The target was a nitroreductase family deazaflavin-dependent oxidoreductase from Actinomycetota. Its binding site centred on a helix near the N-terminus, rich in aromatic and aliphatic side chains, and extended over neighbouring strands and loops bearing several arginines.

Target sequence: MARTKNQARLPPRWFIRTAWTVHRALYRWTGGRLGLRRPRPGAWGIMWLHTVGRRSGREHSVMLGYVEDGPNLVTLAMNGWGEGEPAWWLNLQAGPKTRVDLVGGPRLVTGRAAEGDERERLWARWREIDTELDAFAARRPGTTAVVVLEPRTG

The starting design was a helical minibinder of 93 residues: GLSKEVKEVFLLVAEHYEEWAENEDDELGLKVFRKNFKKVEDKVSKLSQKDVEIIATEDLKVLEGNMFKYKTWNAISRFLKEAAKHLRRLAAQ

Computed backbone of the complex, before any changes:
Amino acid sequence: MARTKNQARLPPRWFIRTAWTVHRALYRWTGGRLGLRRPRPGAWGIMWLHTVGRRSGREHSVMLGYVEDGPNLVTLAMNGWGEGEPAWWLNLQAGPKTRVDLVGGPRLVTGRAAEGDERERLWARWREIDTELDAFAARRPGTTAVVVLEPRTG
Amino acid sequence: GLSKEVKEVFLLVAEHYEEWAENEDDELGLKVFRKNFKKVEDKVSKLSQKDVEIIATEDLKVLEGNMFKYKTWNAISRFLKEAAKHLRRLAAQ
């Protein structure tokens, strides 16, 4: 039987898993230097976030879209809009002090979830770029975290 | 021009994207991905850093701006196929 052409579907889980493998390879091959950019009106910035695997102890690097909120960097823990949390967010919660790579160089950060009014404001900012944000977030069983990366000196 | 080695990687990546875009079976998809990724990894490991950066830059141009825009499998699959067409065109120059 032909597949129905109008049925919207998320990527299969094996695709999401393989995307993480590709991200790690791009980091190894380029030292995290390629693909970075500053956010602009209507467009995400792109950064590398580093985390330490909460069970393995190994460093993992992931390429994430982000926006700025004053000195803070903001991203969403969306996991391809599927169920479950992305590994980078679970790792970051277990070890919040880490670093990112930005166009201007590395920055030490502490990660946390935004709550209350901060979360709602930052969600609205993300929605300005991603007009389908609410619809896809509603498909998830849990709340999609708005992750704030605050600069730190040590 | 691009070096012969870079063009060969573009063709491997294009083939990889075409197969990635079409395979929905978890077990087969992972097997095909691992095979294709290994081929690309082996080729890239022999290239100069300059050539690796050319490959990564061109790959990212197609995906940048769109990797966070498209959420459905149909949209992502279509963009992977378009990325493959772009890479094949670069390899043919």
């Amino acid at each position: 039987m032909a597949r129905t052409k109008n049925q919207a579907r998320l990527p299969p889980r094996w695709f999401i898993r393989t995307a993480w493998t590709v991200h790690r390879a791009l980091y190894r091959w380029t030292g995290g230097r390629l693909g970075l950019r500053r956010p602009r009106p209507g467009a995400w910035g792109i950064m590398w976030l580093h985390t330490v695997g909460r069970r393995s102890g190994r460093e993992h690097s992931v390429m994430l879209g982000y926006v700025e909120d004053g000195p803070n960097l903001v991203t969403l823990a969306m996991n391809g809009w599927g169920e479950g949390e992305p590994a980078w967010w679970l790792n970051l919660q277990a070890g919040p002090k880490t670093r990112v790579d930005l166009v201007g160089g590395p920055r030490l950060v502490t990660g946390r979830a935004a709550e209350g009014d901060e979360r709602e404001r930052l969600w609205a900012r993300w929605r300005e770029i991603d007009t389908e944000l609410d619809a896809f977030a509603a498909r998830r069983p849990g709340t999609t975290a708005v992750v704030v990366l605050e600069p730190r000196t040590g | 021009g691009l070096s012969k080695e870079v063009k060969e990687v573009f063709l491997l990546v294009a083939e990889h994207y075409e197969e990635w875009a079409e395979n929905e079976d978890d077990e087969l998809g992972l097997k095909v991905f691992r095979k294709n990724f290994k081929k690309v990894e082996d080729k890239v490991s022999k290239l100069s850093q300059k050539d690796v950066e050319i490959i990564a830059t061109e790959d990212l141009k197609v995906l940048e701006g769109n990797m966070f825009k498209y959420k459905t499998w149909n949209a992502i699959s279509r963009f992977l196929k378009e990325a493959a067409k772009h890479l094949r065109r670069l390899a043919a120059q």

Each trial altered the best design so far, called the template, and was compared with it. All structures and outcomes came from computational prediction, and none was confirmed by experiment.

## Trial 1: G29->A

With G29->A in its second helix, the binder was predicted to bind worse. The glycine had only grazed target W14, and the variant could not be placed reliably. Even a methyl group may have crowded this close approach.

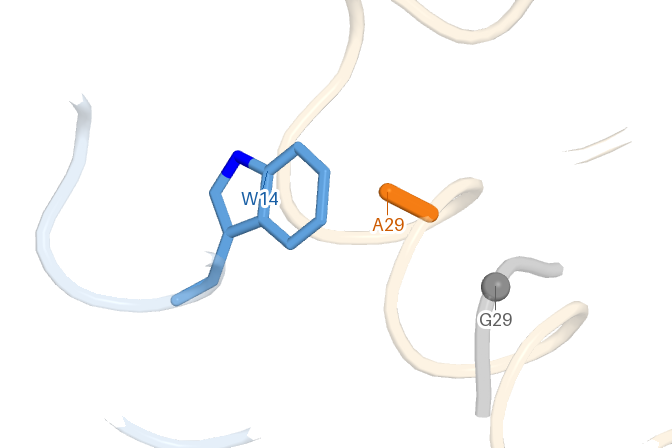
G29->A beside target W14, with the old side chain gray, the new one orange and target residues blue. The close-ups each come from a single predicted structure, whose polar contacts are dashed; the discussion ignores those that don't recur across predictions.

## Trial 2: V44->P

V44->P, also in helix 2, made predicted binding far worse. The valine had rested against target W29, and no dependable binding arrangement emerged with proline. Lacking a backbone amide hydrogen, proline probably disturbed the helix.

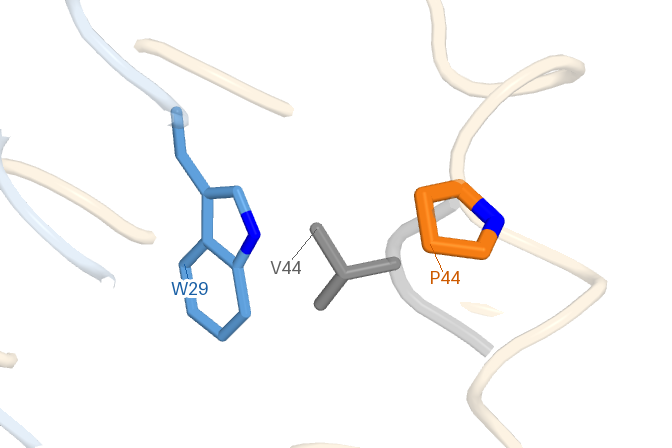
V44->P near target W29, with the variant laid onto the template's pose.

## Trial 3: G29->Y

The G29->Y variant was predicted to bind far worse. Its placement was uncertain, but a heavier penalty for tyrosine than for alanine suggested a shortage of room near target W14.

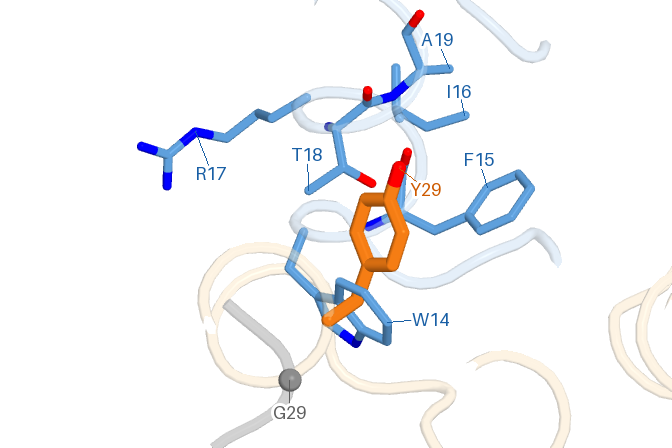
G29->Y, superimposed on the template's pose, beside target residues W14 through A19.

## Trial 4: D25->W and V44->Y

Together, D25->W and V44->Y gave a design predicted to bind far worse. Loop residue D25 had brushed target W14, while V44 had lain against target W29. Either large ring could have obstructed the fit, but the modelled complex was unreliable and their effects could not be separated.

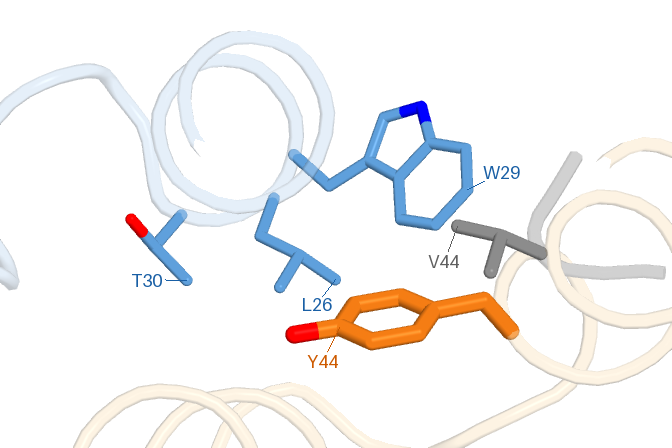
V44->Y with target L26, W29 and T30.

## Trial 5: V52->L and F68->S

Pairing V52->L with F68->S in helix 3 worsened predicted binding. V52 had contacted target W29, and F68 had covered target W44, L64 and G65. The variant yielded no trustworthy complex. Small, polar serine plausibly gave up hydrophobic packing, although the longer leucine may also have contributed.

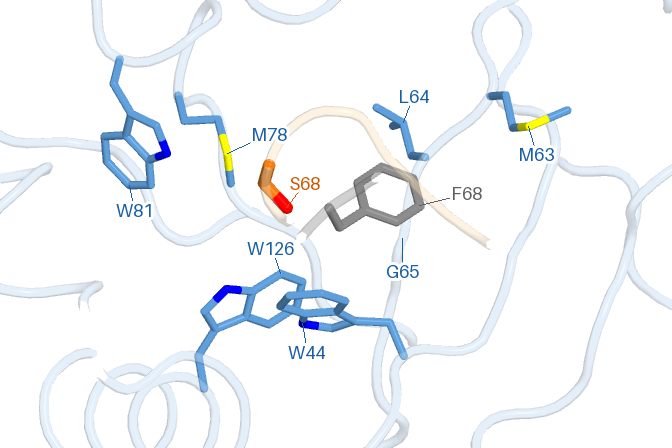
F68->S among target residues including W44, L64 and G65.

## Trial 6: W20->Y

With W20->Y in helix 1, the design was predicted to bind better and became the template. Tryptophan had touched target W14, F15, T18 and V22 and hydrogen-bonded to T18, whereas tyrosine kept only W14. Meanwhile binder D26 exchanged packing against target W14 for packing against R13 and hydrogen bonds to the backbone of both. The smaller ring may have let the binder settle into these polar contacts.

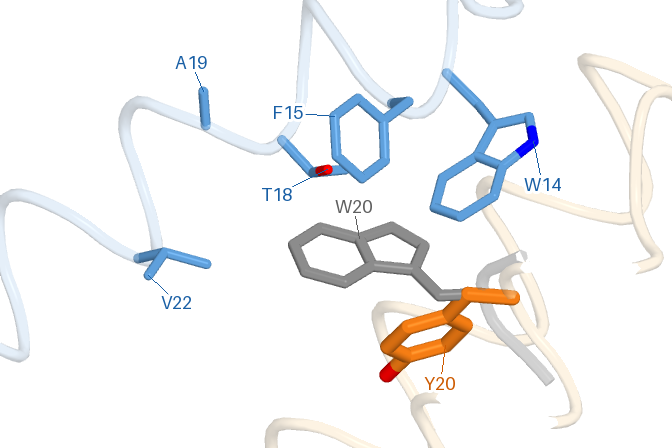
W20->Y with target W14, F15, T18, A19 and V22.

## Trial 7: D59->I and K71->H

The combination of D59->I and K71->H was predicted to bind better, and both were carried forward. In helix 3, D59 had made no consistent contact, but isoleucine reached target L26 and W29, a hydrophobic patch poorly suited to a carboxylate. In the following loop, histidine preserved the lysine's packing against target W81 and F136 but lost its salt bridge to D130. Binder L63, E64 and N66 also gained contacts. The isoleucine offered a plausible explanation, though neither substitution was tested alone.

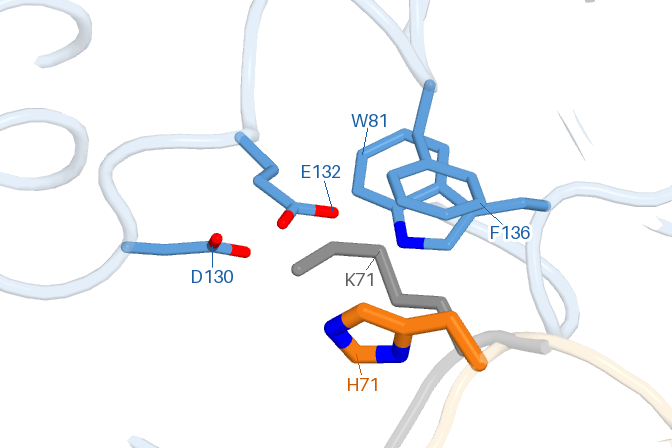
K71->H with target W81, D130, E132 and F136.

## Trial 8: N23->I

N23->I, in the loop after helix 1, left predicted binding about the same and was not retained. Isoleucine kept the backbone hydrogen bond to target W14 and added packing against that residue, to no evident benefit. The asparagine side chain thus appeared dispensable.

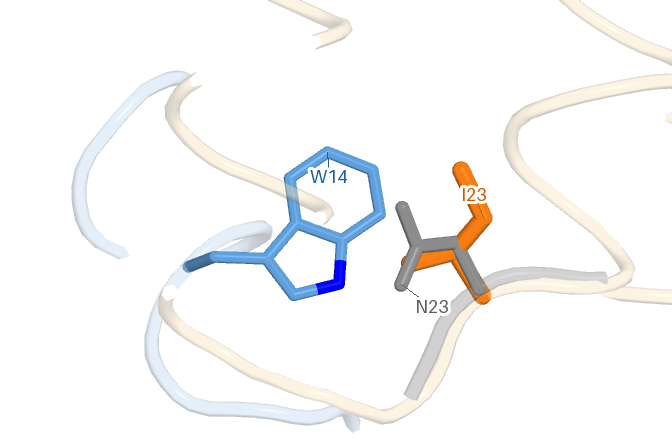
N23->I beside target W14.

## Trial 9: V40->A

After V40->A in helix 2, the binder was predicted to bind far worse. Valine had only skimmed target W29, and alanine made no steady contact. So small a change at the interface did not explain the result; valine may have supported the binder's own helical packing.

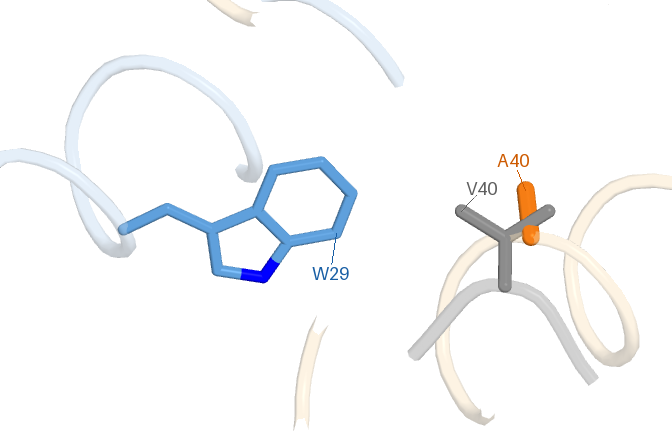
V40->A near target W29.

## Trial 10: N23->Y

N23->Y led to far worse predicted binding. The backbone hydrogen bond to target W14 disappeared, leaving a marginal contact. Binder E24 also lost its salt bridge to target R9, and binder F33 its contact with W14, suggesting that the bulky ring displaced the loop and its surroundings.

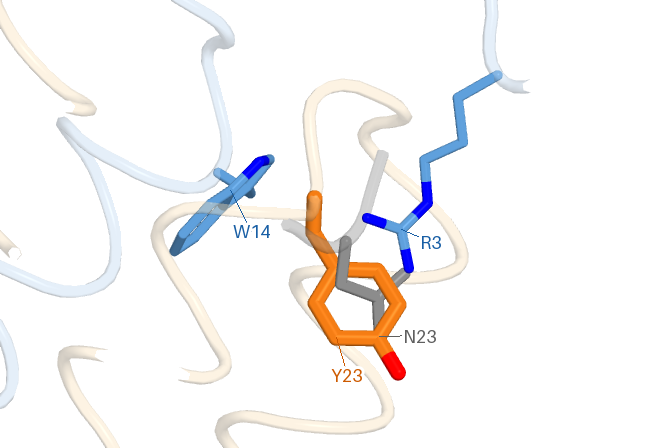
N23->Y with target R3 and W14.

## Trial 11: N23->H

The N23->H variant was predicted to bind far worse. The backbone hydrogen bond to target W14 survived, but the binder shifted, and its F33, E53 and L60 lost contact with target W14, L34 and M63, respectively. Since isoleucine had been tolerated, aromatic rings seemed to be the difficulty at this position.

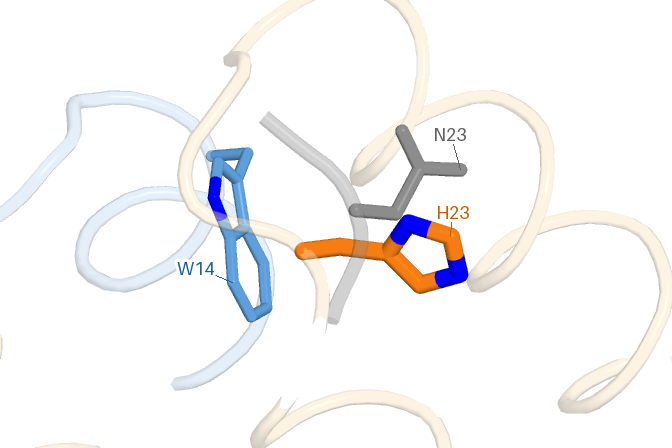
N23->H beside target W14.

## Trial 12: Y20->D

With Y20->D, predicted binding was far worse. Aspartate still touched target W14, but binder F33 and F37 lost packing against target W14 and V22, respectively, and the salt bridge from binder E24 to target R9 broke. A short, charged side chain was probably a poor replacement for a ring on this hydrophobic face.

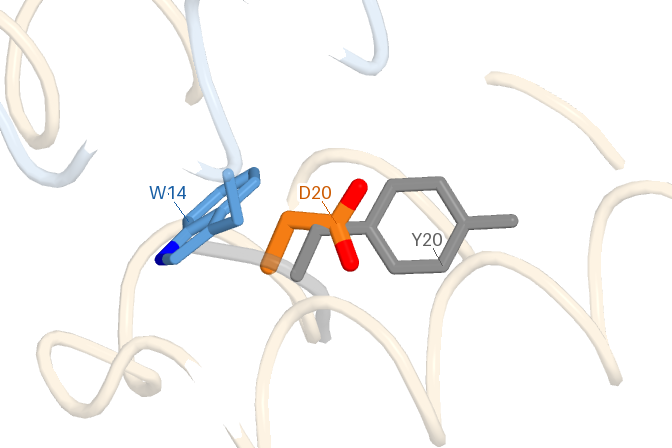
Y20->D beside target W14.

## Trial 13: Y20->M

The design carrying Y20->M was predicted to bind far worse. Methionine maintained contact with target W14, yet binder F33 and F37 suffered the same losses as with aspartate. Hydrophobicity alone appeared insufficient, and the size and rigidity of tyrosine may have kept the neighbouring helix aligned.

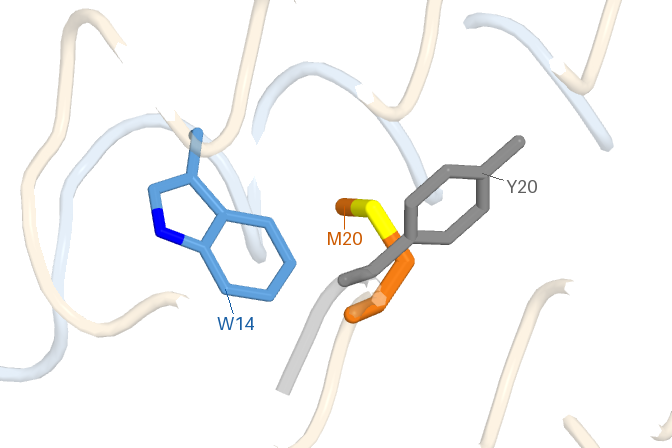
Y20->M beside target W14.

## Trial 14: I76->M

I76->M in helix 4 produced a design predicted to bind better, which became the template. Isoleucine had contacted target P11 and F15, while methionine met only F15, and binder N66 lost its own contact with F15. The contacts did not account for the gain, though a flexible, unbranched side chain might have fitted the aromatic ring more comfortably.

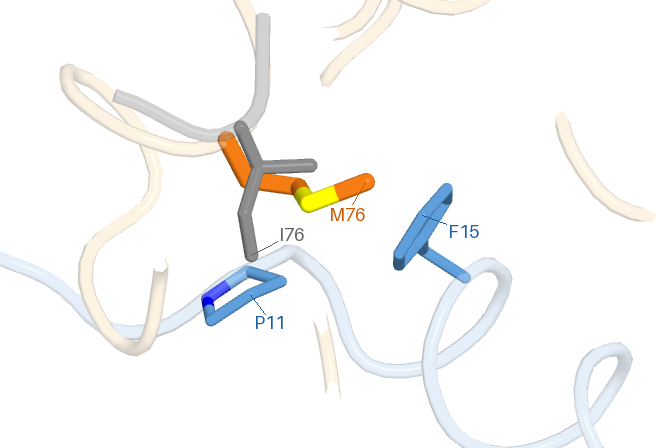
I76->M with target P11 and F15.

## Trial 15: G29->A

On the updated template, G29->A made predicted binding far worse. Alanine pressed against target W14, which glycine had merely grazed. Binder D26 lost its hydrogen bond to the backbone of target R13, and binder F33 and W73 lost packing against target W14 and F15, respectively. The methyl group seemed to act as a wedge, consistent with both earlier trials here.

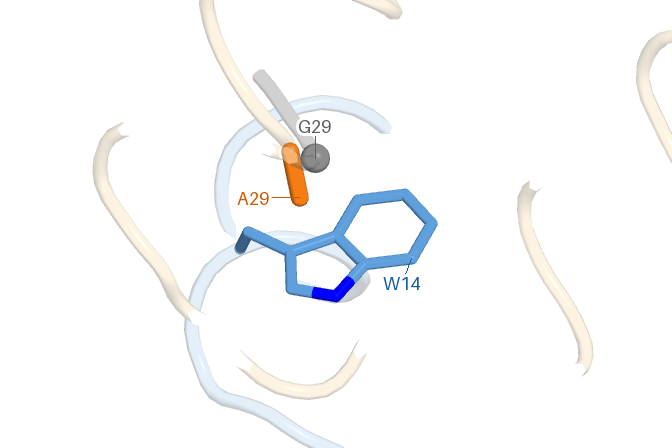
G29->A beside target W14.

## Trial 16: D26->I and F68->V

With D26->I and F68->V together, the binder was predicted to bind far worse. Isoleucine could not reproduce the aspartate's hydrogen bonds to the backbone of target R13 and W14. Valine made no lasting contact where phenylalanine had covered target W44, I46 and G65. Binder N23 and E24 also lost their polar contacts. Either substitution, or both, could have been responsible.

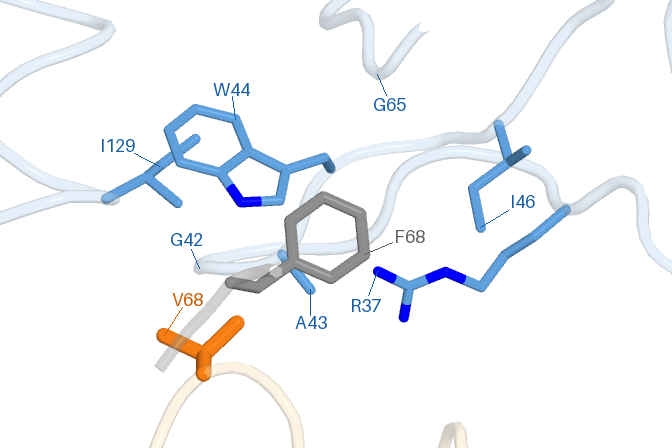
F68->V among target residues including W44, I46 and G65.

## The resulting design

The best design was that of trial 14, carrying W20->Y, D59->I, K71->H and I76->M. It was predicted to bind far better than the starting design.

Final sequence: GLSKEVKEVFLLVAEHYEEYAENEDDELGLKVFRKNFKKVEDKVSKLSQKDVEIIATEILKVLEGNMFKYHTWNAMSRFLKEAAKHLRRLAAQ

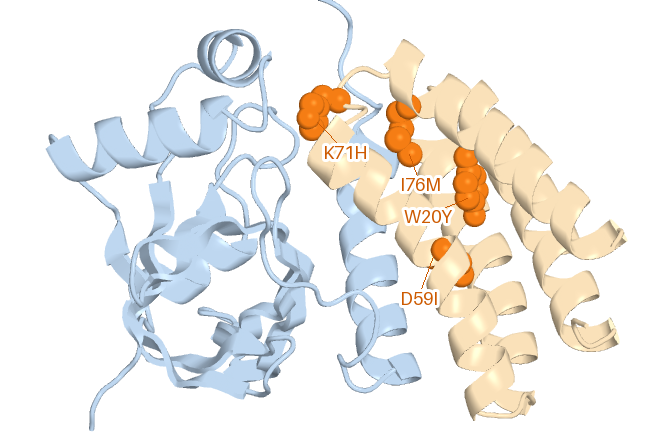
The final complex, with the target pale blue, the binder pale orange and side chains that differ from the start as orange spheres.

## What the predictions favored

The predictions favored a hydrophobic face along the target helix, with binder F33 and F37 across its middle, V44, V52 and I59 around target W29, and W73, M76 and L80 on target F15. Beyond the helix, the best design placed aromatic F68 against target W44 and I46, and H71 against target W81 and F136, although positions 59, 68 and 71 were changed only in paired substitutions. Acidic binder residues supplied polar anchors: D26 met the target backbone, while E24, E41 and E64 paired with target R9, R28 and R37.

Around target W14, fit appeared to matter more than added contact. The preferred binder residues were tyrosine at 20, glycine at 29, and asparagine or isoleucine at 23. The predictions argued against aromatic rings at 23, added bulk at 29, aspartate or methionine at 20, shortening V40, and proline at helical position 44.